Researcher: The target is a putative quinol monooxygenase from Mycobacterium malmoense.

Target sequence: MPVTVLLELRLKPEAVPAARDIMRRALQDTRAFAGNLGTDVLVDQDDEAHWIINELWETVEHDEAYRKFRAGEGRLTELPLLLAAPPVKTRYVTTDV

Starting minibinder: MLSDYTAKEIRAMSYDEFIDLALAFFKEIMSKGGGEASKYANLTKDEFRDEYDSEYEAVDEIQ

Here is the predicted structure of the unmutated complex.
């Protein structure tokens, strides 16, 4: 069953230009990773330093394999330096409403 | 510069070596972002490490 992951980022304002470049490179790997069905970066219209990374995965297991990659050889060591607050990750399934 | 290293290479560094690189990277990106670039110019290694330790634990849990 497909899942949607929303990763909320609150960036330091000074870091926004660097975050664009760093995330552009990082998301190439994300979009190429097994089971990724698409990944979008959403920017809050009222706050350019408030982002949502919207990721769609074929299954929970694909998301979990991707997270293992990011915990190891795919670690984004620059990302903690860009943030003003801890990121928030939430996972969803689509429902019939 | 921190961006020149892979995650594997970074994990192989001593923590002290990593903090030197991370601080230099941090100062560079903050100065290029404009605004209050001088705000971080005099940030000491000890001050940076204390802040980084706090923030990294939270991010590592989610990443």

Modeller: Every structure and outcome here is a computed prediction, not a laboratory measurement.

Researcher: What does E55N/D60H, in the binder's third helix, do?

Modeller: It gives a large predicted gain. E55 and D60 form salt bridges with the target's K12 and R75. N55 instead hydrogen-bonds to the backbone of target P80, while H60 lies against R75 and L76 and bonds to the L76 backbone. Close fit and backbone bonds may be worth more here than exposed charge pairs. This mutant becomes the template for further swaps.

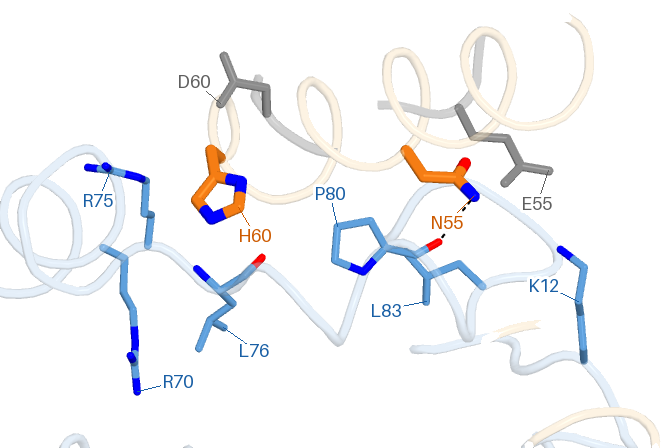
E55N/D60H near target K12, R75, L76 and P80, with old side chains gray, new ones orange and target residues blue. In every panel, a dashed line is a polar contact in that particular model; the discussion ignores those that don't recur across predictions.

Researcher: And R11A/Y40K, in the first helix and a loop?

Modeller: That is a predicted loss. A11 gives up R11's contact with target R75, and K40 loses Y40's light touch on target K12 and E14. The neighbouring salt bridge from binder K39 to E14 also goes, which may outweigh relief from the repulsion between the arginines.

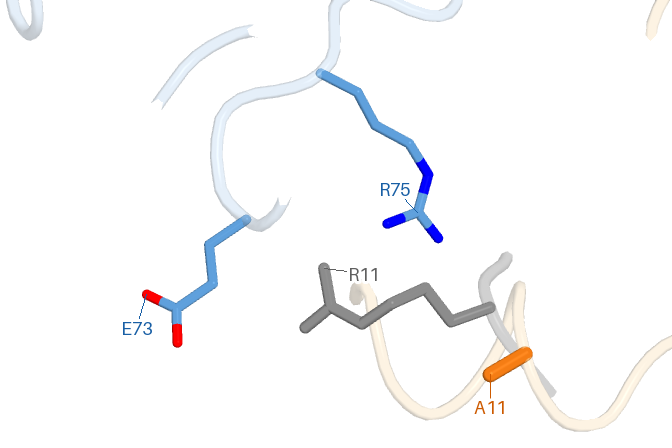
R11A beside target E73 and R75.

Researcher: What about F48V in the third helix, with I62Y in the tail?

Modeller: The predicted loss is large. F48 rests on target L81, which the shorter valine cannot reach. Y62 trades target P87 for L7 and R67 and keeps K89, so lost hydrophobic cover on L81 is the likelier cause.

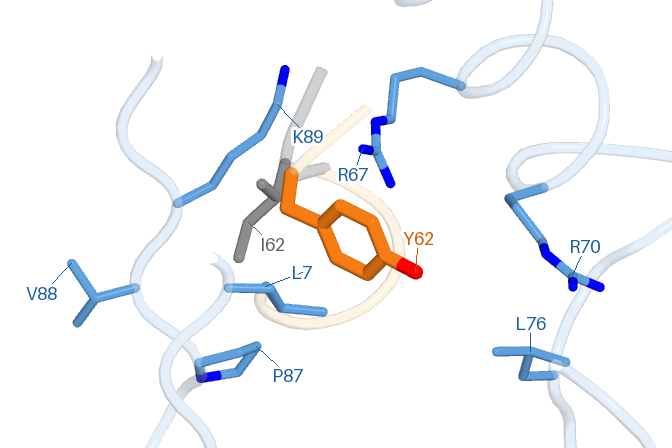
I62Y among target L7, R67, P87 and K89.

Researcher: How does K39Y/Y40H/I62D fare, all outside the helices?

Modeller: It comes out as a predicted loss. Y39 drops the salt bridge to target E14, and H40 only grazes that residue. D62 merely brushes target K89 despite its opposite charge, whereas isoleucine sits against both P87 and K89.

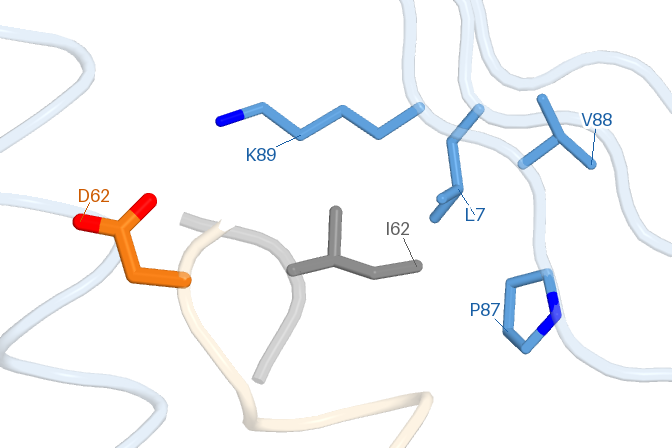
I62D near target P87 and K89.

Researcher: Take F25T/E51M, in the second and third helices.

Modeller: A predicted gain makes this the new template. T25 keeps F25's contact with target L81 but leaves E78, and M51 replaces a salt bridge to target K12 with a glancing touch. Binder L2 gains contact with target T77, but the contacts don't clearly explain the improvement.

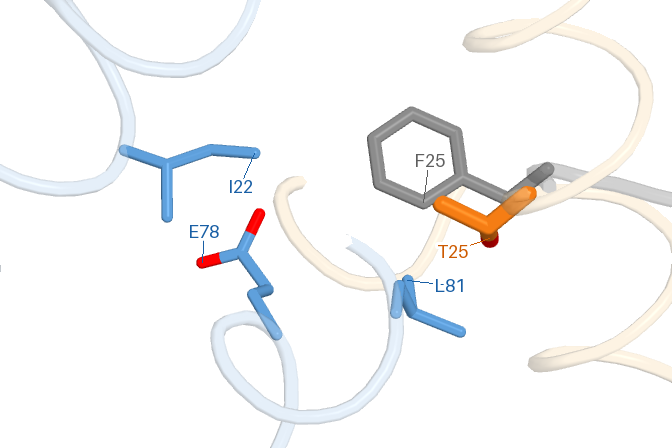
F25T beside target I22, E78 and L81.

Researcher: And I29E/Y52F, in those same helices?

Modeller: The result is a large predicted loss, with no reliable binding arrangement. In the template, I29 nestles against target A15, A18 and L82, a nonpolar patch that probably disfavors a charge. Phenylalanine also lacks the hydroxyl Y52 can offer the target's T77 backbone. Either swap could be responsible.

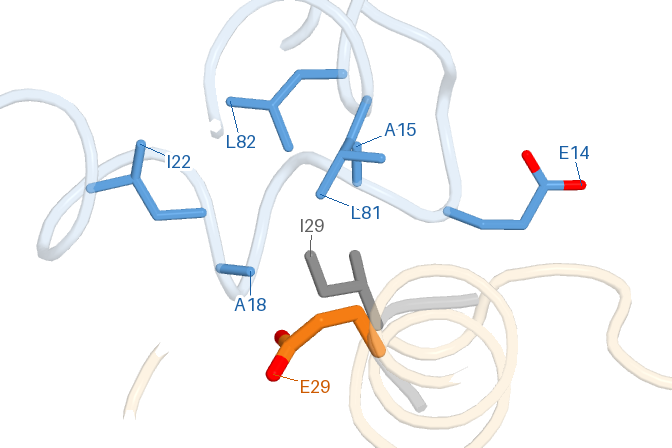
I29E laid onto the template's pose, near target A15, A18 and L82.

Researcher: What happens with G33H in the second helix and Y52N/Y56D in the third?

Modeller: Predicted binding falls sharply, and the binder shifts. H33 reaches target A18 and D21, and N52 hydrogen-bonds to target K12. But the tyrosines' contacts with target R75, T77, P80 and L81 vanish. Small polar groups probably cannot replace those broad rings.

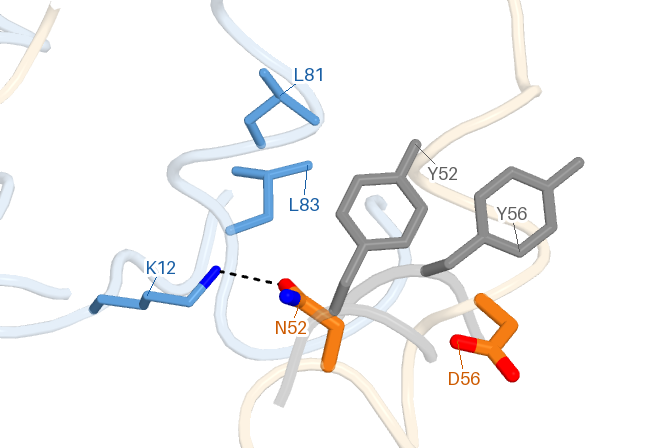
Y52N/Y56D near target K12, L81 and L83, with the old binder laid onto the new pose.

Researcher: How about S3E, near the N-terminus, with G33A?

Modeller: The prediction is essentially unchanged, so the template stays. S3 skims target R25 and E78; E3 pairs with R25 but also approaches the negative E78, effects that may cancel. A33 settles against target E14, which glycine only grazes.

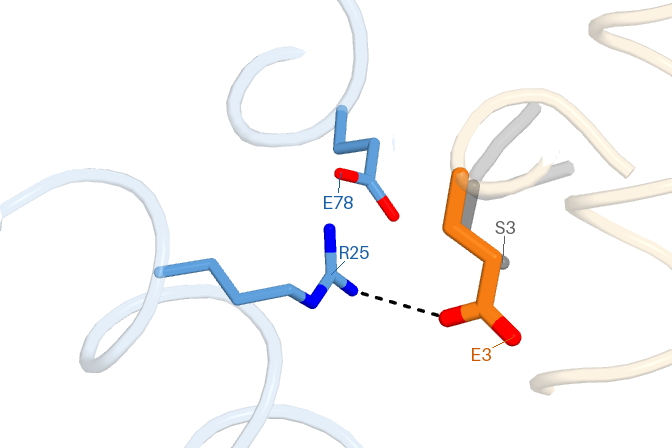
S3E with target R25 and E78.

Researcher: What of H60K/I62K/Q63N, at the binder's C-terminal end?

Modeller: A large loss is predicted. K60 abandons histidine's hold on target R75 and L76. K62 does lie against target P87 and K89, while N63, like Q63, makes only faint contact. Placing lysines near the positive R75 and K89 may add repulsion.

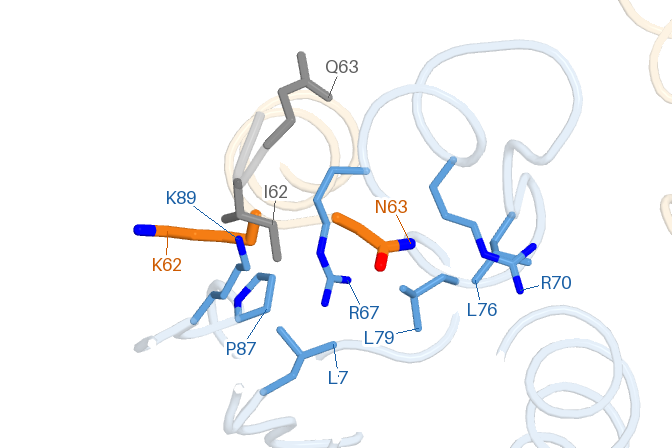
I62K/Q63N near target L7, R67, P87 and K89.

Researcher: And V59F/H60L/I62V in the same region?

Modeller: Predicted binding holds about level, and the template remains. F59 keeps valine's contacts with target L76 and L79 and adds P87, while V62 sits more firmly on P87 and K89. L60 loses the backbone bond and moves to target A71. H60 therefore seems replaceable, perhaps when extra nonpolar contact compensates.

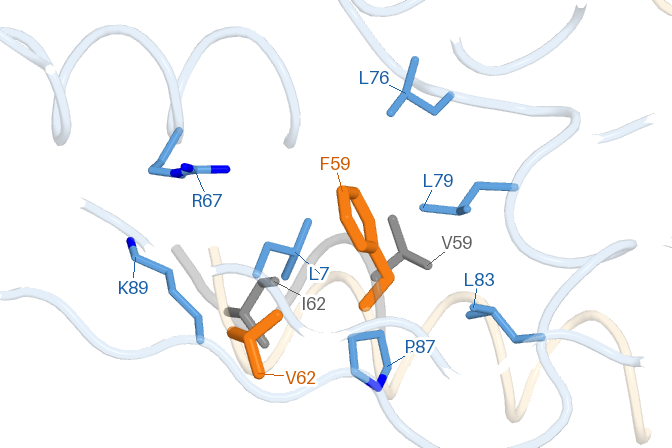
V59F/I62V among target L76, L79, P87 and K89.

Researcher: Does A58D/E61N, late in the third helix, matter?

Modeller: It makes no real predicted difference and isn't kept. D58 touches target P86 as alanine does, and neither E61 nor N61 engages the target consistently. Both positions appear tolerant.

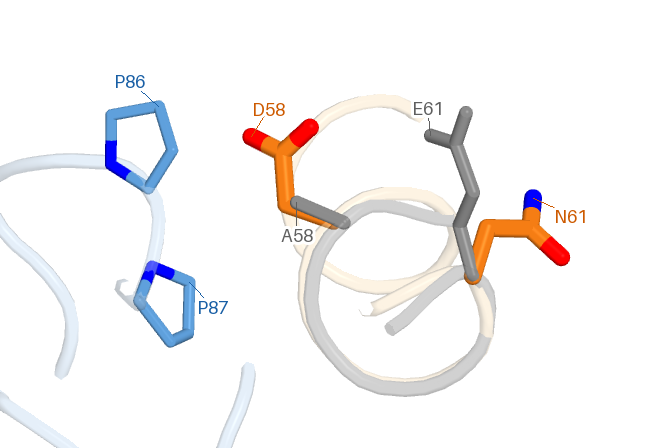
A58D/E61N near target P86 and P87.

Researcher: What does Y52W/E61L do in that helix?

Modeller: It brings a large predicted loss. W52 still covers target P80 and L81 but lacks the hydrogen bond to the T77 backbone. L61 stays clear of the target, as E61 does, so I suspect the missing bond or the bulkier ring.

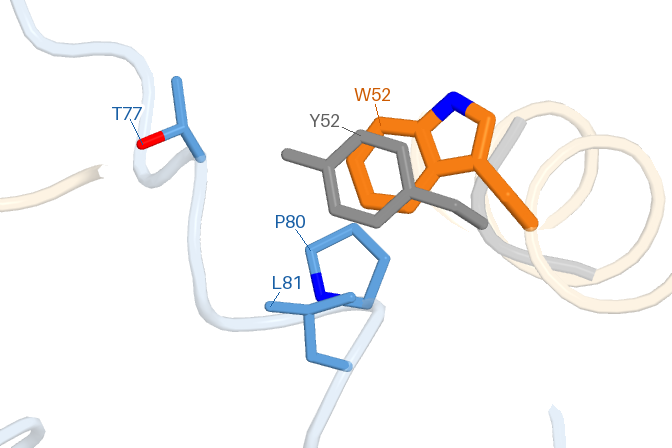
Y52W beside target T77, P80 and L81.

Researcher: And T25I/G33L, both in the second helix?

Modeller: The predicted loss is severe, leaving the binder's placement uncertain. In the template, T25 touches target L81, and G33 skims E14 and P17. Since position 25 also accommodates phenylalanine, crowding by L33 is the more plausible explanation, though it isn't isolated.

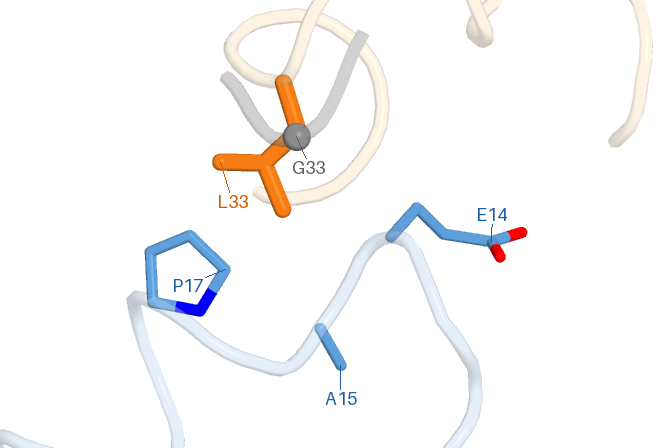
G33L near target E14, A15 and P17.

Researcher: How does Y52K/N55Y behave in the third helix?

Modeller: It suffers a large predicted loss, with a shifted pose. K52 disengages, and Y55 takes over Y52's contacts with target T77, P80 and L81. N55's bonds to the P80 and L83 backbone disappear, so supplying the tyrosine from one turn along apparently isn't enough.

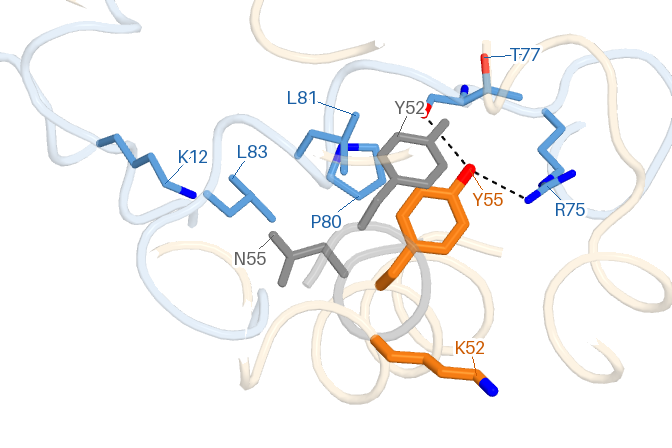
N55Y/Y52K near target T77, P80, L81 and L83.

Researcher: What about L2D, in the N-terminal loop, with H60K?

Modeller: Binding is predicted to drop steeply. D2 loses leucine's contact with target T77 and E78, and K60 again lets go of R75 and L76. Each swap puts a like charge near a former partner, E78 or R75, which may keep both side chains away.

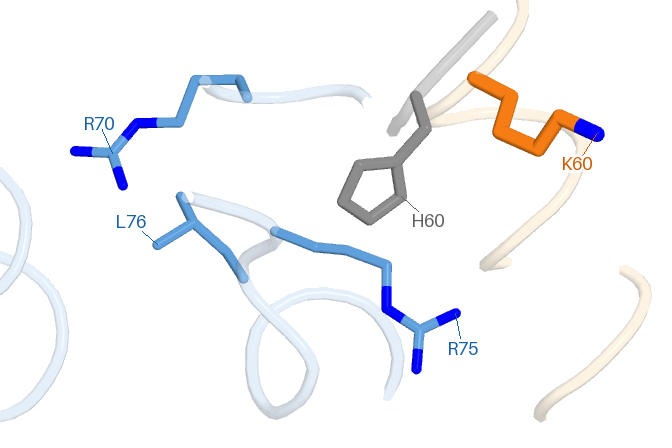
H60K near target R70, R75 and L76.

Researcher: And G33A/E36G/E61S, with 36 in the loop after the second helix?

Modeller: This is a predicted gain and becomes the template. A33 rests against target E14, and G36 removes a negative charge near that same glutamate. Binder Y40 also closes onto E14, while S61 stays off the target. G33A brings no net gain alongside S3E, so reduced repulsion is an attractive, unproven explanation.

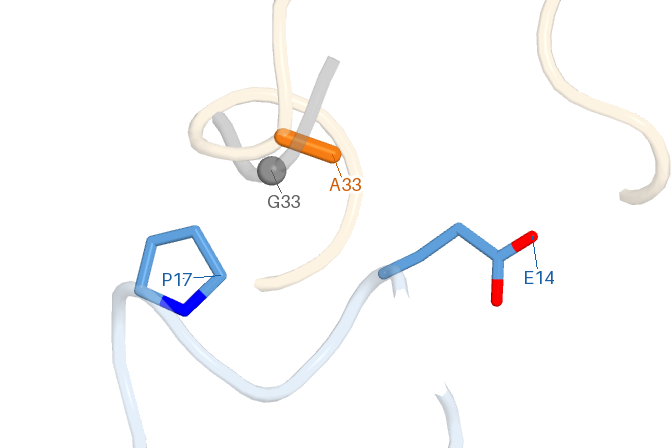
G33A beside target E14 and P17.

Researcher: What follows from N55Y/H60W in the third helix?

Modeller: A large predicted loss follows. Y55 lies against target L83, A85 and P86, and W60 stays on R75 and L76. However, the backbone bonds made by N55 and H60 are gone, and extra ring surface doesn't seem to replace them.

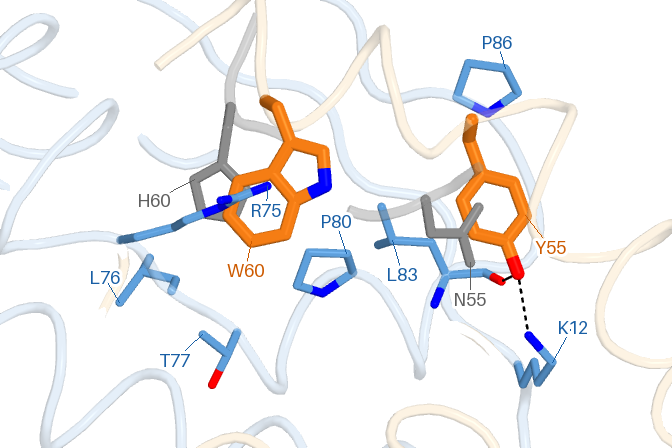
N55Y/H60W near target R75, L76, P80, L83 and P86.

Researcher: And I29E/M30W, in the second helix?

Modeller: That gives a large predicted loss and no dependable pose. In the template, I29 contacts target A15, A18 and L81, and M30 contacts E14 and A15. Both mutants containing I29E lose their pose, which points to the charge, though tryptophan's bulk could contribute.

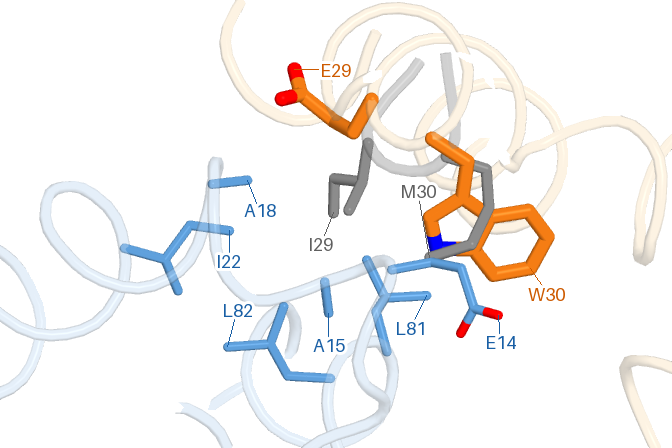
I29E/M30W laid onto the template's pose, near target E14, A15, A18 and L81.

Researcher: Which design is best overall?

Modeller: The one carrying F25T/G33A/E36G/E51M/E55N/D60H/E61S. It shows a large predicted gain over the start, with a confidently modelled interface.

Final sequence: MLSDYTAKEIRAMSYDEFIDLALATFKEIMSKAGGGASKYANLTKDEFRDMYDSNYEAVHSIQ

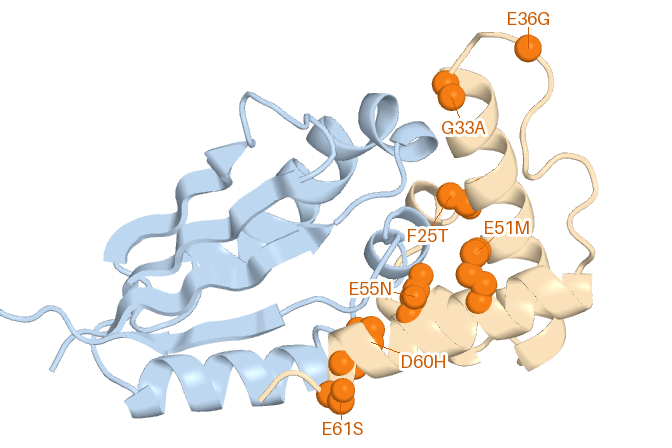
The final complex, with the target pale blue, the binder pale orange and side chains that differ from the start as orange spheres.

Researcher: So what does this target want from a binder?

Modeller: Every mutant combines swaps, so single-position preferences are inferences. The predictions favor nonpolar cover on target P80 and L81, shared among binder F26, I29, F48 and Y52, with I29 also meeting A15 and A18. They favor hydrogen bonds to the target's backbone: Y52 to T77, N55 to P80 and L83, and H60 to L76, although leucine at 60 is tolerated in one combination. Binder Y56 adds a ring and a hydrogen bond at target R75, and L2 covers T77 and E78.

Around target E14, the predictions favor a small residue at binder position 33, no negative charge at 36, and keeping K39 and Y40. Positions 58 and 61 look more forgiving. They disfavor glutamate at 29, aspartate at 2, lysine at 60, bulk at 33, tyrosine at 55, shrinking F48 and replacing Y52. Overall, they favor close packing and backbone hydrogen bonds over simply pairing the target's surface charges.